The most distinctive residue of this site was a lysine near the target's C-terminus, which the starting nanobody both paired with an acidic side chain and packed against. The target was an NAD-binding protein from Desulfuromonadia, or possibly one domain of it. All structures and outcomes here were computed, and none was measured in the lab.

Target: MGEVGAATRMKFVVNLVQSELMVALAEGLVLGEKLGFNAEKILEVLESGGVASPLFNAKGRSIARGDFSRNLALKYVYEGLMQAKEVADKSSLELPAANAVAKVYEKAVKAGRGEEDFSAVIKELG

Starting nanobody: DVQLQESGGGLVQAGGSLRLSCAASGSINSKYELGWWRQAPGKEREFVARIDSSGKTTLADSVKGRFTISIDSAENTLALQMNRLKPEDTAVYYCFATYIRRYWGQGTQVTVSS

Predicted starting complex, target first:
């Protein structure tokens, strides 16, 4: 049981990265559509390059279909992000991207989206 | 792009009813979530009601049981039926549509007098 604490600590790291990647994809899709590209084209380009990610592929395709049904609830991603920020604060680490991303998830929770998939953060951008 | 135009706002006595409409045009389709937010003077914009792309409706707790949201998909018209209005419902009501980009109407004023 000596690694139980390590597994919990690693979960905070993974949650942080996952939550930030989702917002990065969402902002990319919003920007790209404003610039005249459809979501499928944007995803093709992302998938063929150095920023390809299984998360982008799975969540990007769901967004492109208009499918926000819950795979991982947004409220839990927000809670995990806030826990990671608390750990960072206690360690005197400044995480500017996490701070900005947390505000996006907070807005989505206040808008009543906590039971939607965490990809629904895109609905609060723009 | 999507264009949204609200109508139906006005002045009503407490206990009364209003029906707001929002005409959507442009590149709108069945993937879009449609809904209503409102903003009272001195307050932040707050969620009122929405219909997501699967047809599921969500209403804010403060309006549940009094407001009903519906879509006429043949006309791309979103409606908000507001019954048993209270002075605290006074606000500018905004239609919104979102799928990837979020679009807002210009808003319509609803004033509920006591």
């Amino acid at each position: 049981m000596g690694e139980v604490g390590a597994a919990t600590r690693m979960k905070f790291v993974v949650n942080l990265v996952q939550s930030e990647l989702m917002v990065a994809l969402a902002e990319g899709l919003v920007l790209g559509e404003k610039l005249g590209f459809n979501a499928e084209k944007i995803l093709e380009v992302l998938e063929s390059g150095g920023v390809a990610s299984p998360l982008f592929n799975a969540k990007g395709r769901s967004i492109a279909r208009g499918d926000f049904s819950r795979n991982l609830a947004l409220k839990y991603v927000y809670e995990g992000l806030m826990q990671a920020k608390e750990v960072a604060d206690k360690s005197s680490l400044e995480l500017p991207a996490a701070n900005a991303v947390a505000k996006v998830y907070e807005k989505a929770v206040k808008a009543g989206r906590g039971e939607e998939d965490f990809s629904a953060v895109i609905k609060e951008l723009g | 792009d999507v264009q949204l135009q609200e109508s139906g706002g006005g002045l009503v006595q407490a206990g009364g009813s209003l029906r707001l409409s929002c005409a959507a045009s442009g590149s709108i389709n069945s993937k879009y979530e449609l809904g209503w937010w409102r903003q009272a003077p001195g307050k932040e914009r707050e969620f009122v009601a929405r219909i997501d792309s699967s047809g599921k409706t969500t209403l804010a707790d403060s309006v549940k049981g009094r407001f009903t949201i519906s879509i006429d998909s043949a006309e791309n018209t979103l409606a908000l039926q507001m019954n048993r209005l209270k002075p605290e419902d006074t606000a500018v009501y905004y239609c919104f549509a979102t799928y990837i980009r979020r679009y807002w109407g210009q808003g319509t004023q609803v004033t509920v007098s006591s």

Numbering ran sequentially along each chain, with no antibody scheme. That lysine, Lys123, and the target's Arg113 formed salt bridges with the binder's Glu33. In CDR3, Ile100 sat against the target's Leu29, Val30, Glu33, Ile63 and Ile122. Mutations below always refer to the binder.

## Candidate 1: Y103N

Y103N left the ranking about the same and was not kept. Neither tyrosine nor asparagine made steady target contact here. The binder's Arg101 gained a salt bridge to target Glu33, and its Arg102 a hydrogen bond to the target's Gly126 backbone, without evident benefit.

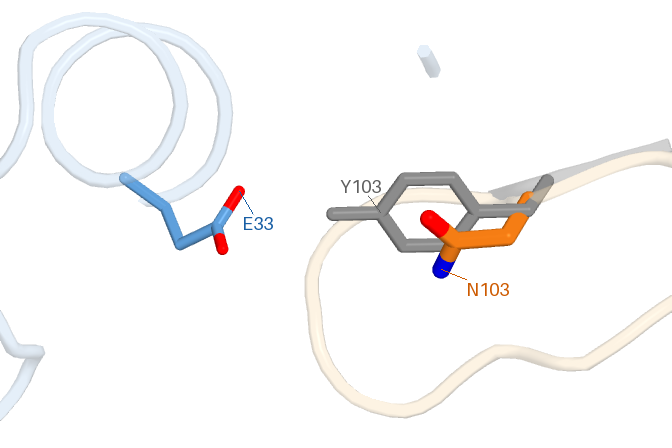
Y103N near target Glu33, with the old side chain gray, the new one orange and target residues blue. Dashes in these pictures mark polar contacts in a single prediction; the text follows the consensus of the predictions, so the two can differ.

## Candidate 2: Y99W

With Y99W, computed binding went up, and this became the working design. In CDR3, tyrosine had hydrogen-bonded to the target's Ala64 backbone and packed against Ala64 and Gly66. Tryptophan bonded to the Ile63 backbone instead, kept Ala64 and reached Phe68. The larger ring probably covered this nonpolar surface better, although the binder's Trp37 lost touch with target Ala111.

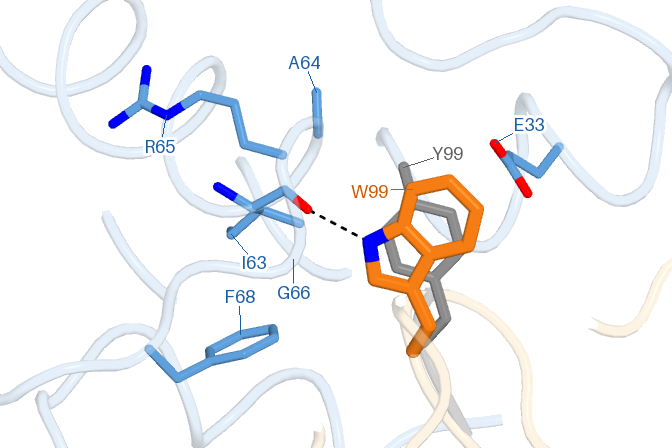
Y99W beside target Ile63, Ala64, Gly66 and Phe68.

## Candidate 3: T58Q+T98E

T58Q+T98E ranked far lower and was dropped. No reliable binding arrangement emerged. Thr58 in CDR2 had made no steady contact, while Thr98 in CDR3 had rested against target Lys123. Glutamate may have suited that packing role poorly despite its complementary charge, but it was not tested alone.

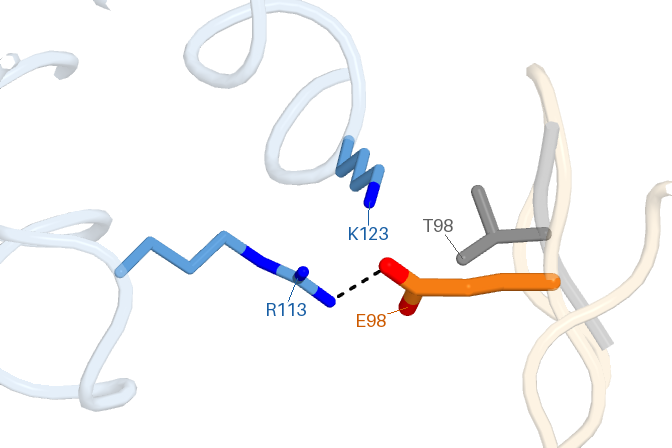
T98E with target Arg113 and Lys123.

## Candidate 4: W99R

Computed binding went down with W99R, so tryptophan stayed. Arginine formed a salt bridge with target Glu33, bonded to the Ala64 backbone and touched Gly66, but gave up the contacts with Ile63 and Phe68. The binder's Lys31 also lost its hold on target Ala64 and Gly66. An ion pair apparently could not replace the aromatic packing.

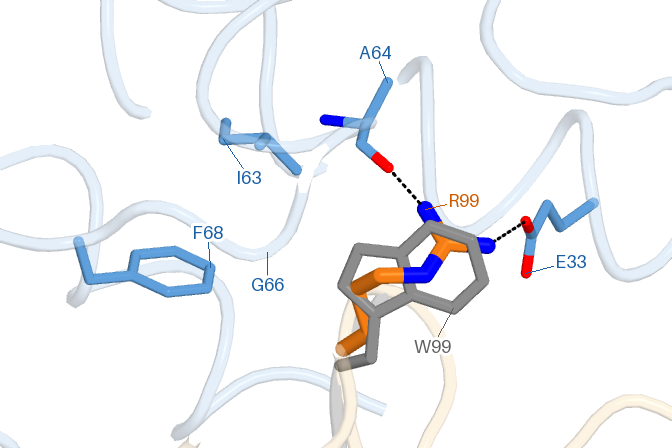
W99R among target Glu33, Ile63, Ala64 and Phe68.

## Candidate 5: S53L+I100V

S53L+I100V was predicted to destabilize the complex severely and was discarded. The model could not place the binder with confidence. Leucine removed the hydroxyl from Ser53, which had hydrogen-bonded to the target's Gly66 backbone, and valine shortened the side chain lying in the hydrophobic patch. Either could have been responsible.

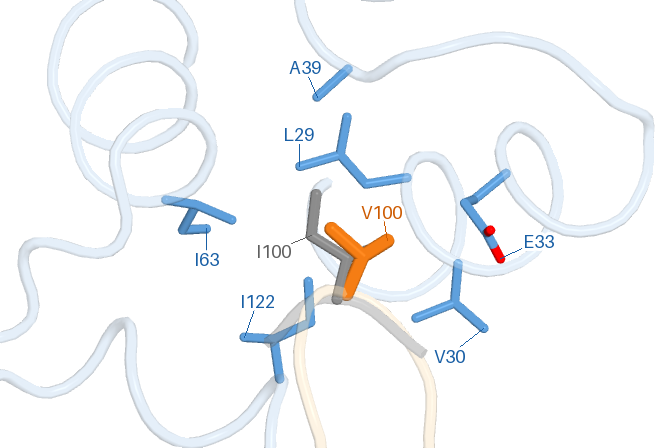
I100V facing target Leu29, Val30, Ile63 and Ile122.

## Candidate 6: R50F+T98V

R50F+T98V ranked higher and became the working design. Arg50 in CDR2 had hydrogen-bonded to the target's Ala111 and Gly112 backbone, but sat close to the similarly charged Arg113. Phenylalanine packed against Gly112, while Val98 kept threonine's contact with target Lys123. In the framework, Trp37 and Phe47 gained contact with target Ala111, and Phe47 with Gly112 too. Less repulsion and better packing plausibly helped, though neither mutation could be credited alone.

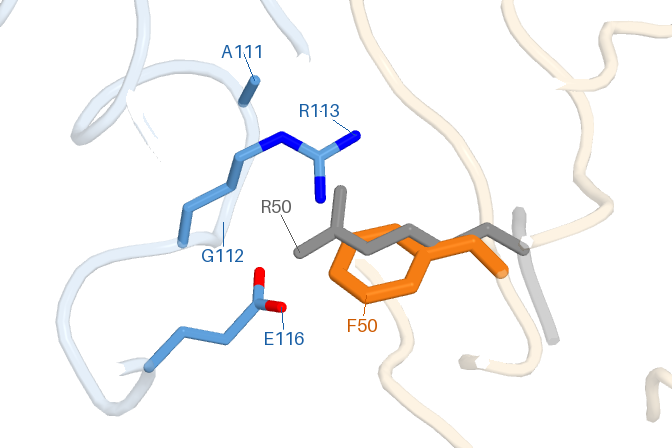
R50F beside target Ala111, Gly112 and Arg113.

## Candidate 7: F50L

F50L sent computed binding sharply down, and phenylalanine was retained. Leucine made no steady target contact, and the binder's Phe47 came away from target Ala111 and Gly112. Glycine leaves its backbone exposed, so a flat ring could probably lie against it in a way that a branched side chain could not.

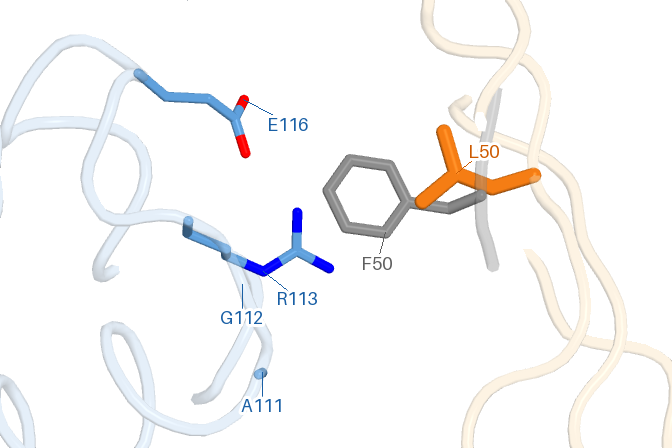
F50L with target Ala111, Gly112 and Arg113.

## Candidate 8: R102L

On its own, R102L ranked far lower and was rejected. Arg102 in CDR3 had formed a salt bridge with target Glu124 and a hydrogen bond to the Lys123 backbone. Leucine's side chain could supply neither, and the binder's placement became uncertain. Those polar contacts seemed to outweigh arginine's proximity to the target's positive Arg113.

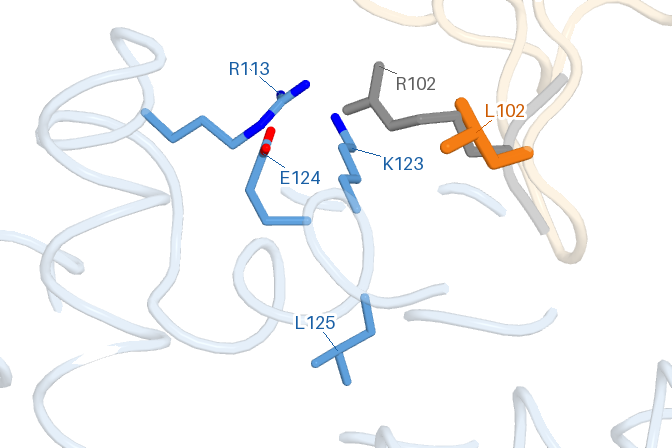
R102L laid onto the earlier design's pose, near target Arg113, Lys123 and Glu124.

## Candidate 9: F50I+S53I

A large predicted destabilization followed F50I+S53I, which was not kept. Ile50 lost the contact with target Gly112, as did the binder's Phe47. Ile53 only grazed target Gly66, where serine had made a hydrogen bond. The result echoed F50L, but either mutation could have contributed.

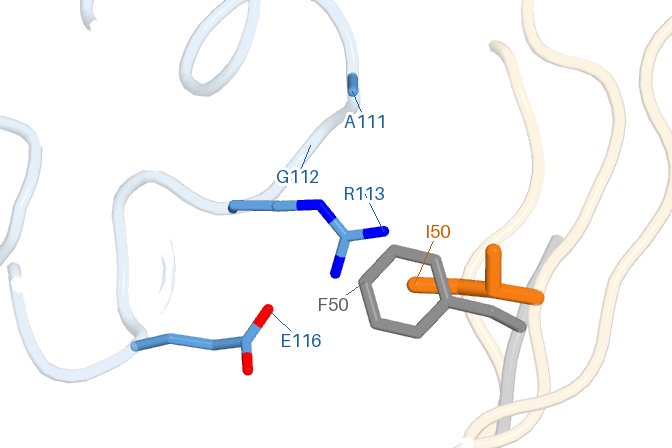
F50I with target Ala111, Gly112 and Arg113.

## Candidate 10: V98E+R102Q

Computed binding fell steeply with V98E+R102Q, leaving the working design unchanged. No dependable pose was found. Glutamate replaced the valine packed against target Lys123, and neutral glutamine could not form arginine's salt bridge with target Glu124. The two effects could not be separated.

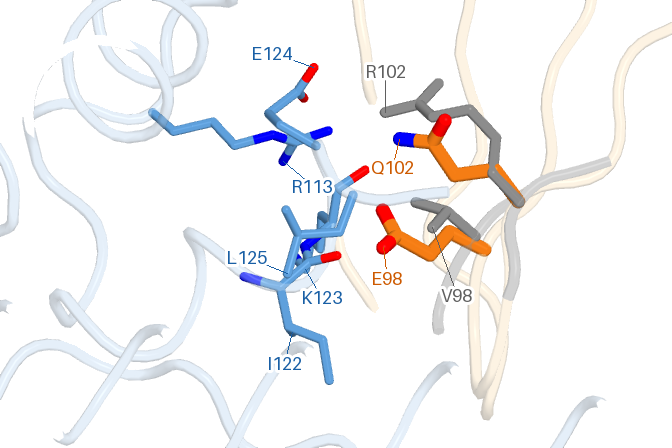
V98E+R102Q laid onto the earlier design's pose, near target Arg113, Lys123 and Glu124.

## Candidate 11: K31T+F96Y

K31T+F96Y ranked about level with the working design and was not adopted. In CDR1, threonine kept lysine's contact with target Gly66 but lost the Arg65 packing and the hydrogen bond to the Ala64 backbone. Either ring at position 96 merely brushed target Arg113. Lysine's extra contacts seemed dispensable, unless tyrosine offset their loss.

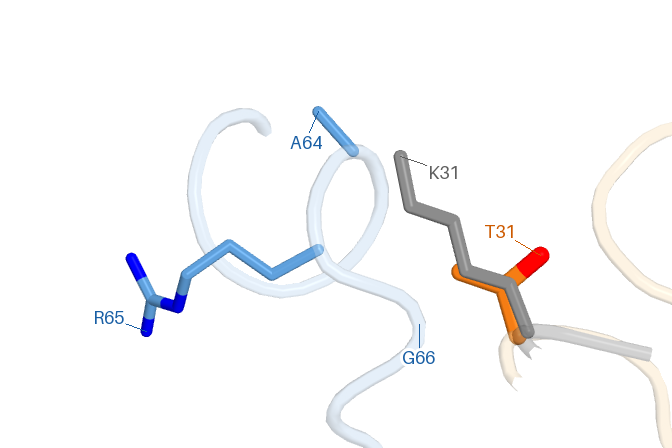
K31T beside target Ala64, Arg65 and Gly66.

## Candidate 12: V98L+I100G

V98L+I100G ranked much lower and was set aside, with no convincing complex modelled. Glycine removed the side chain that had filled the target's hydrophobic patch and probably loosened CDR3. Leucine also added bulk beside target Lys123, so the loss could not be pinned on glycine alone.

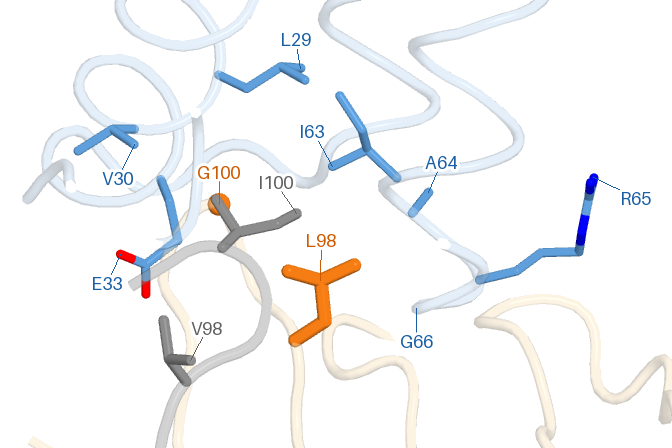
V98L+I100G with target Leu29, Val30, Glu33 and Ile63.

## Candidate 13: F96Y+R101I

F96Y+R101I was predicted to stabilize the complex and became the working design. Arg101 in CDR3 had packed against target Glu33 while sitting near the positive Lys34. Isoleucine removed that repulsion and packed against Val30, Glu33 and Lys34. Tyr96, like phenylalanine, hardly touched target Arg113. The contacts pointed toward R101I, although it was never tested alone.

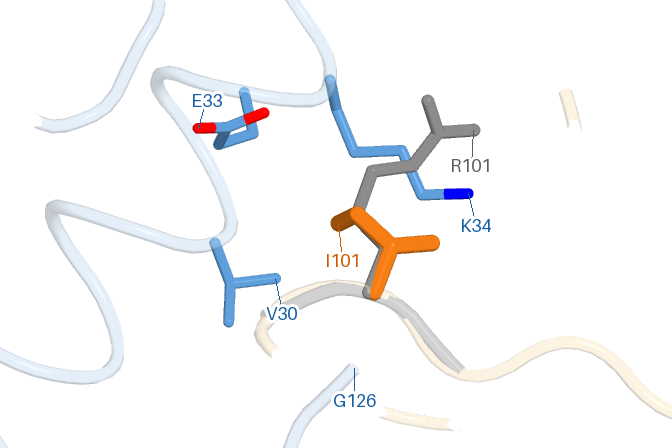
R101I against target Val30, Glu33 and Lys34.

## Candidate 14: S53V+R102T

S53V+R102T lowered computed binding and was not carried forward. Val53 made only glancing contact with target Gly66, losing serine's hydrogen bond. Thr102 skimmed target Lys123 and Gly126, without arginine's backbone bond or its salt bridge to Glu124. Both losses plausibly mattered.

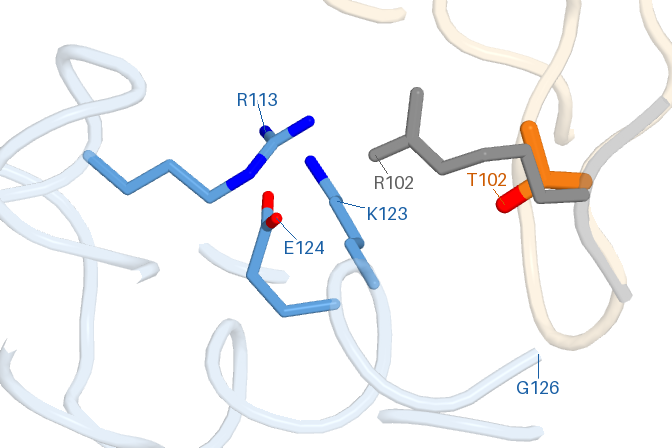
R102T near target Lys123, Glu124 and Gly126.

## Candidate 15: E33P+W99K

The ranking dropped a long way with E33P+W99K, and the pair was discarded. The pose was too uncertain to read new contacts from. Proline removed the CDR1 charge that had paired with target Arg113 and Lys123, while lysine removed the ring that had met target Ala64 and Phe68. Either loss might explain the result.

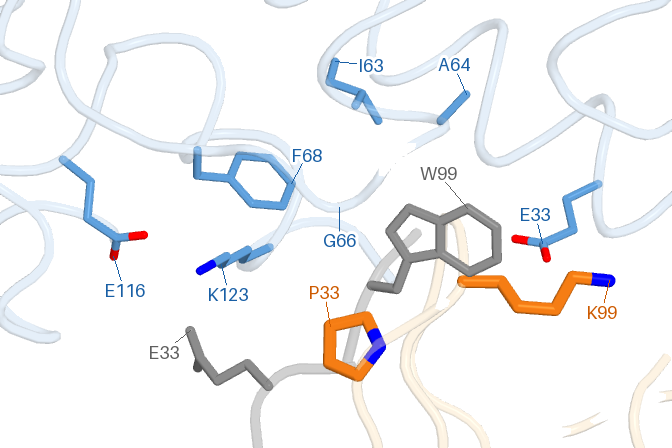
E33P+W99K with target Ile63, Ala64, Phe68 and Lys123.

## Candidate 16: F50K+Y96W

F50K+Y96W was predicted to destabilize the complex greatly and was not kept. Lys50 gained a salt bridge with target Glu116 but put positive charge back near Arg113, and Trp96 made no steady contact. The packing of binder positions 37, 47 and 50 against target Ala111 and Gly112 disappeared, probably costing more than the ion pair returned.

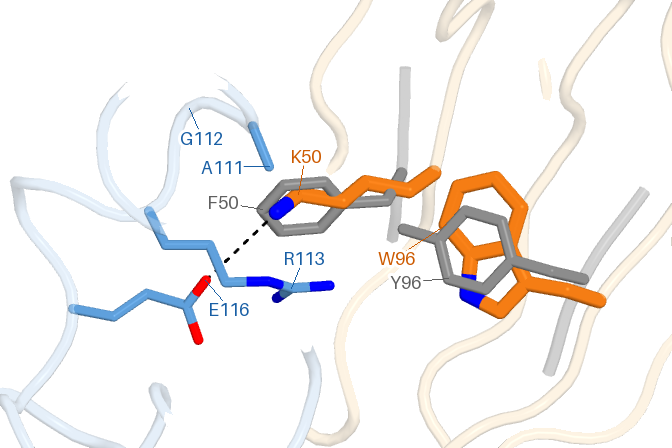
F50K+Y96W with target Ala111, Gly112, Arg113 and Glu116.

## The resulting design

Candidate 13 was the best overall, carrying R50F+F96Y+T98V+Y99W+R101I. It ranked far higher than the start, with a confidently predicted interface.

Final nanobody: DVQLQESGGGLVQAGGSLRLSCAASGSINSKYELGWWRQAPGKEREFVAFIDSSGKTTLADSVKGRFTISIDSAENTLALQMNRLKPEDTAVYYCYAVWIIRYWGQGTQVTVSS

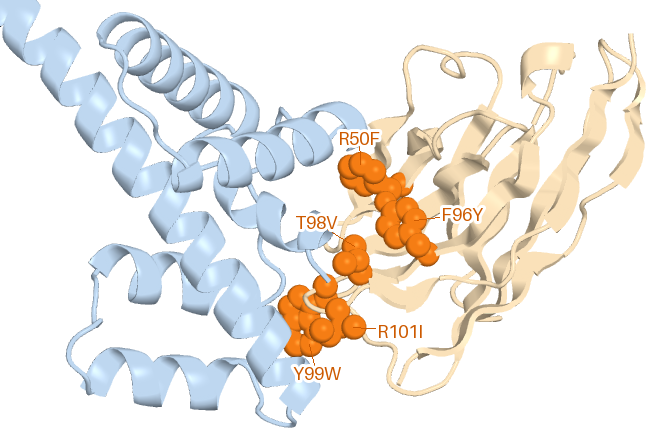
The final complex, with the target pale blue, the binder pale orange and side chains that differ from the start as orange spheres.

## What this target wanted

The predictions favored a hydrophobic CDR3 center: Trp99 against target Ala64 and Phe68, Ile100 against Val30, Ile63 and Ile122, and Ile101 beside Val30 and Lys34, with a compact, uncharged residue at 98. They also favored an aromatic ring at binder position 50 over target Gly112, supported by the framework's Trp37 and Phe47.

The preferred polar contacts were binder Arg102 with target Glu124, binder Glu33 with target Arg113 and Lys123, and binder Ser53 with the target's Gly66 backbone. Of these three binder residues, only Arg102 was tested alone.

The predictions argued against aliphatic or positive side chains at 50, positive charge at 99 and losing the arginine at 102. Shrinking Ile100 or placing glutamate at 98 also looked risky, though both were tried only in pairs. New salt bridges did not pay off when they came at the expense of aromatic packing.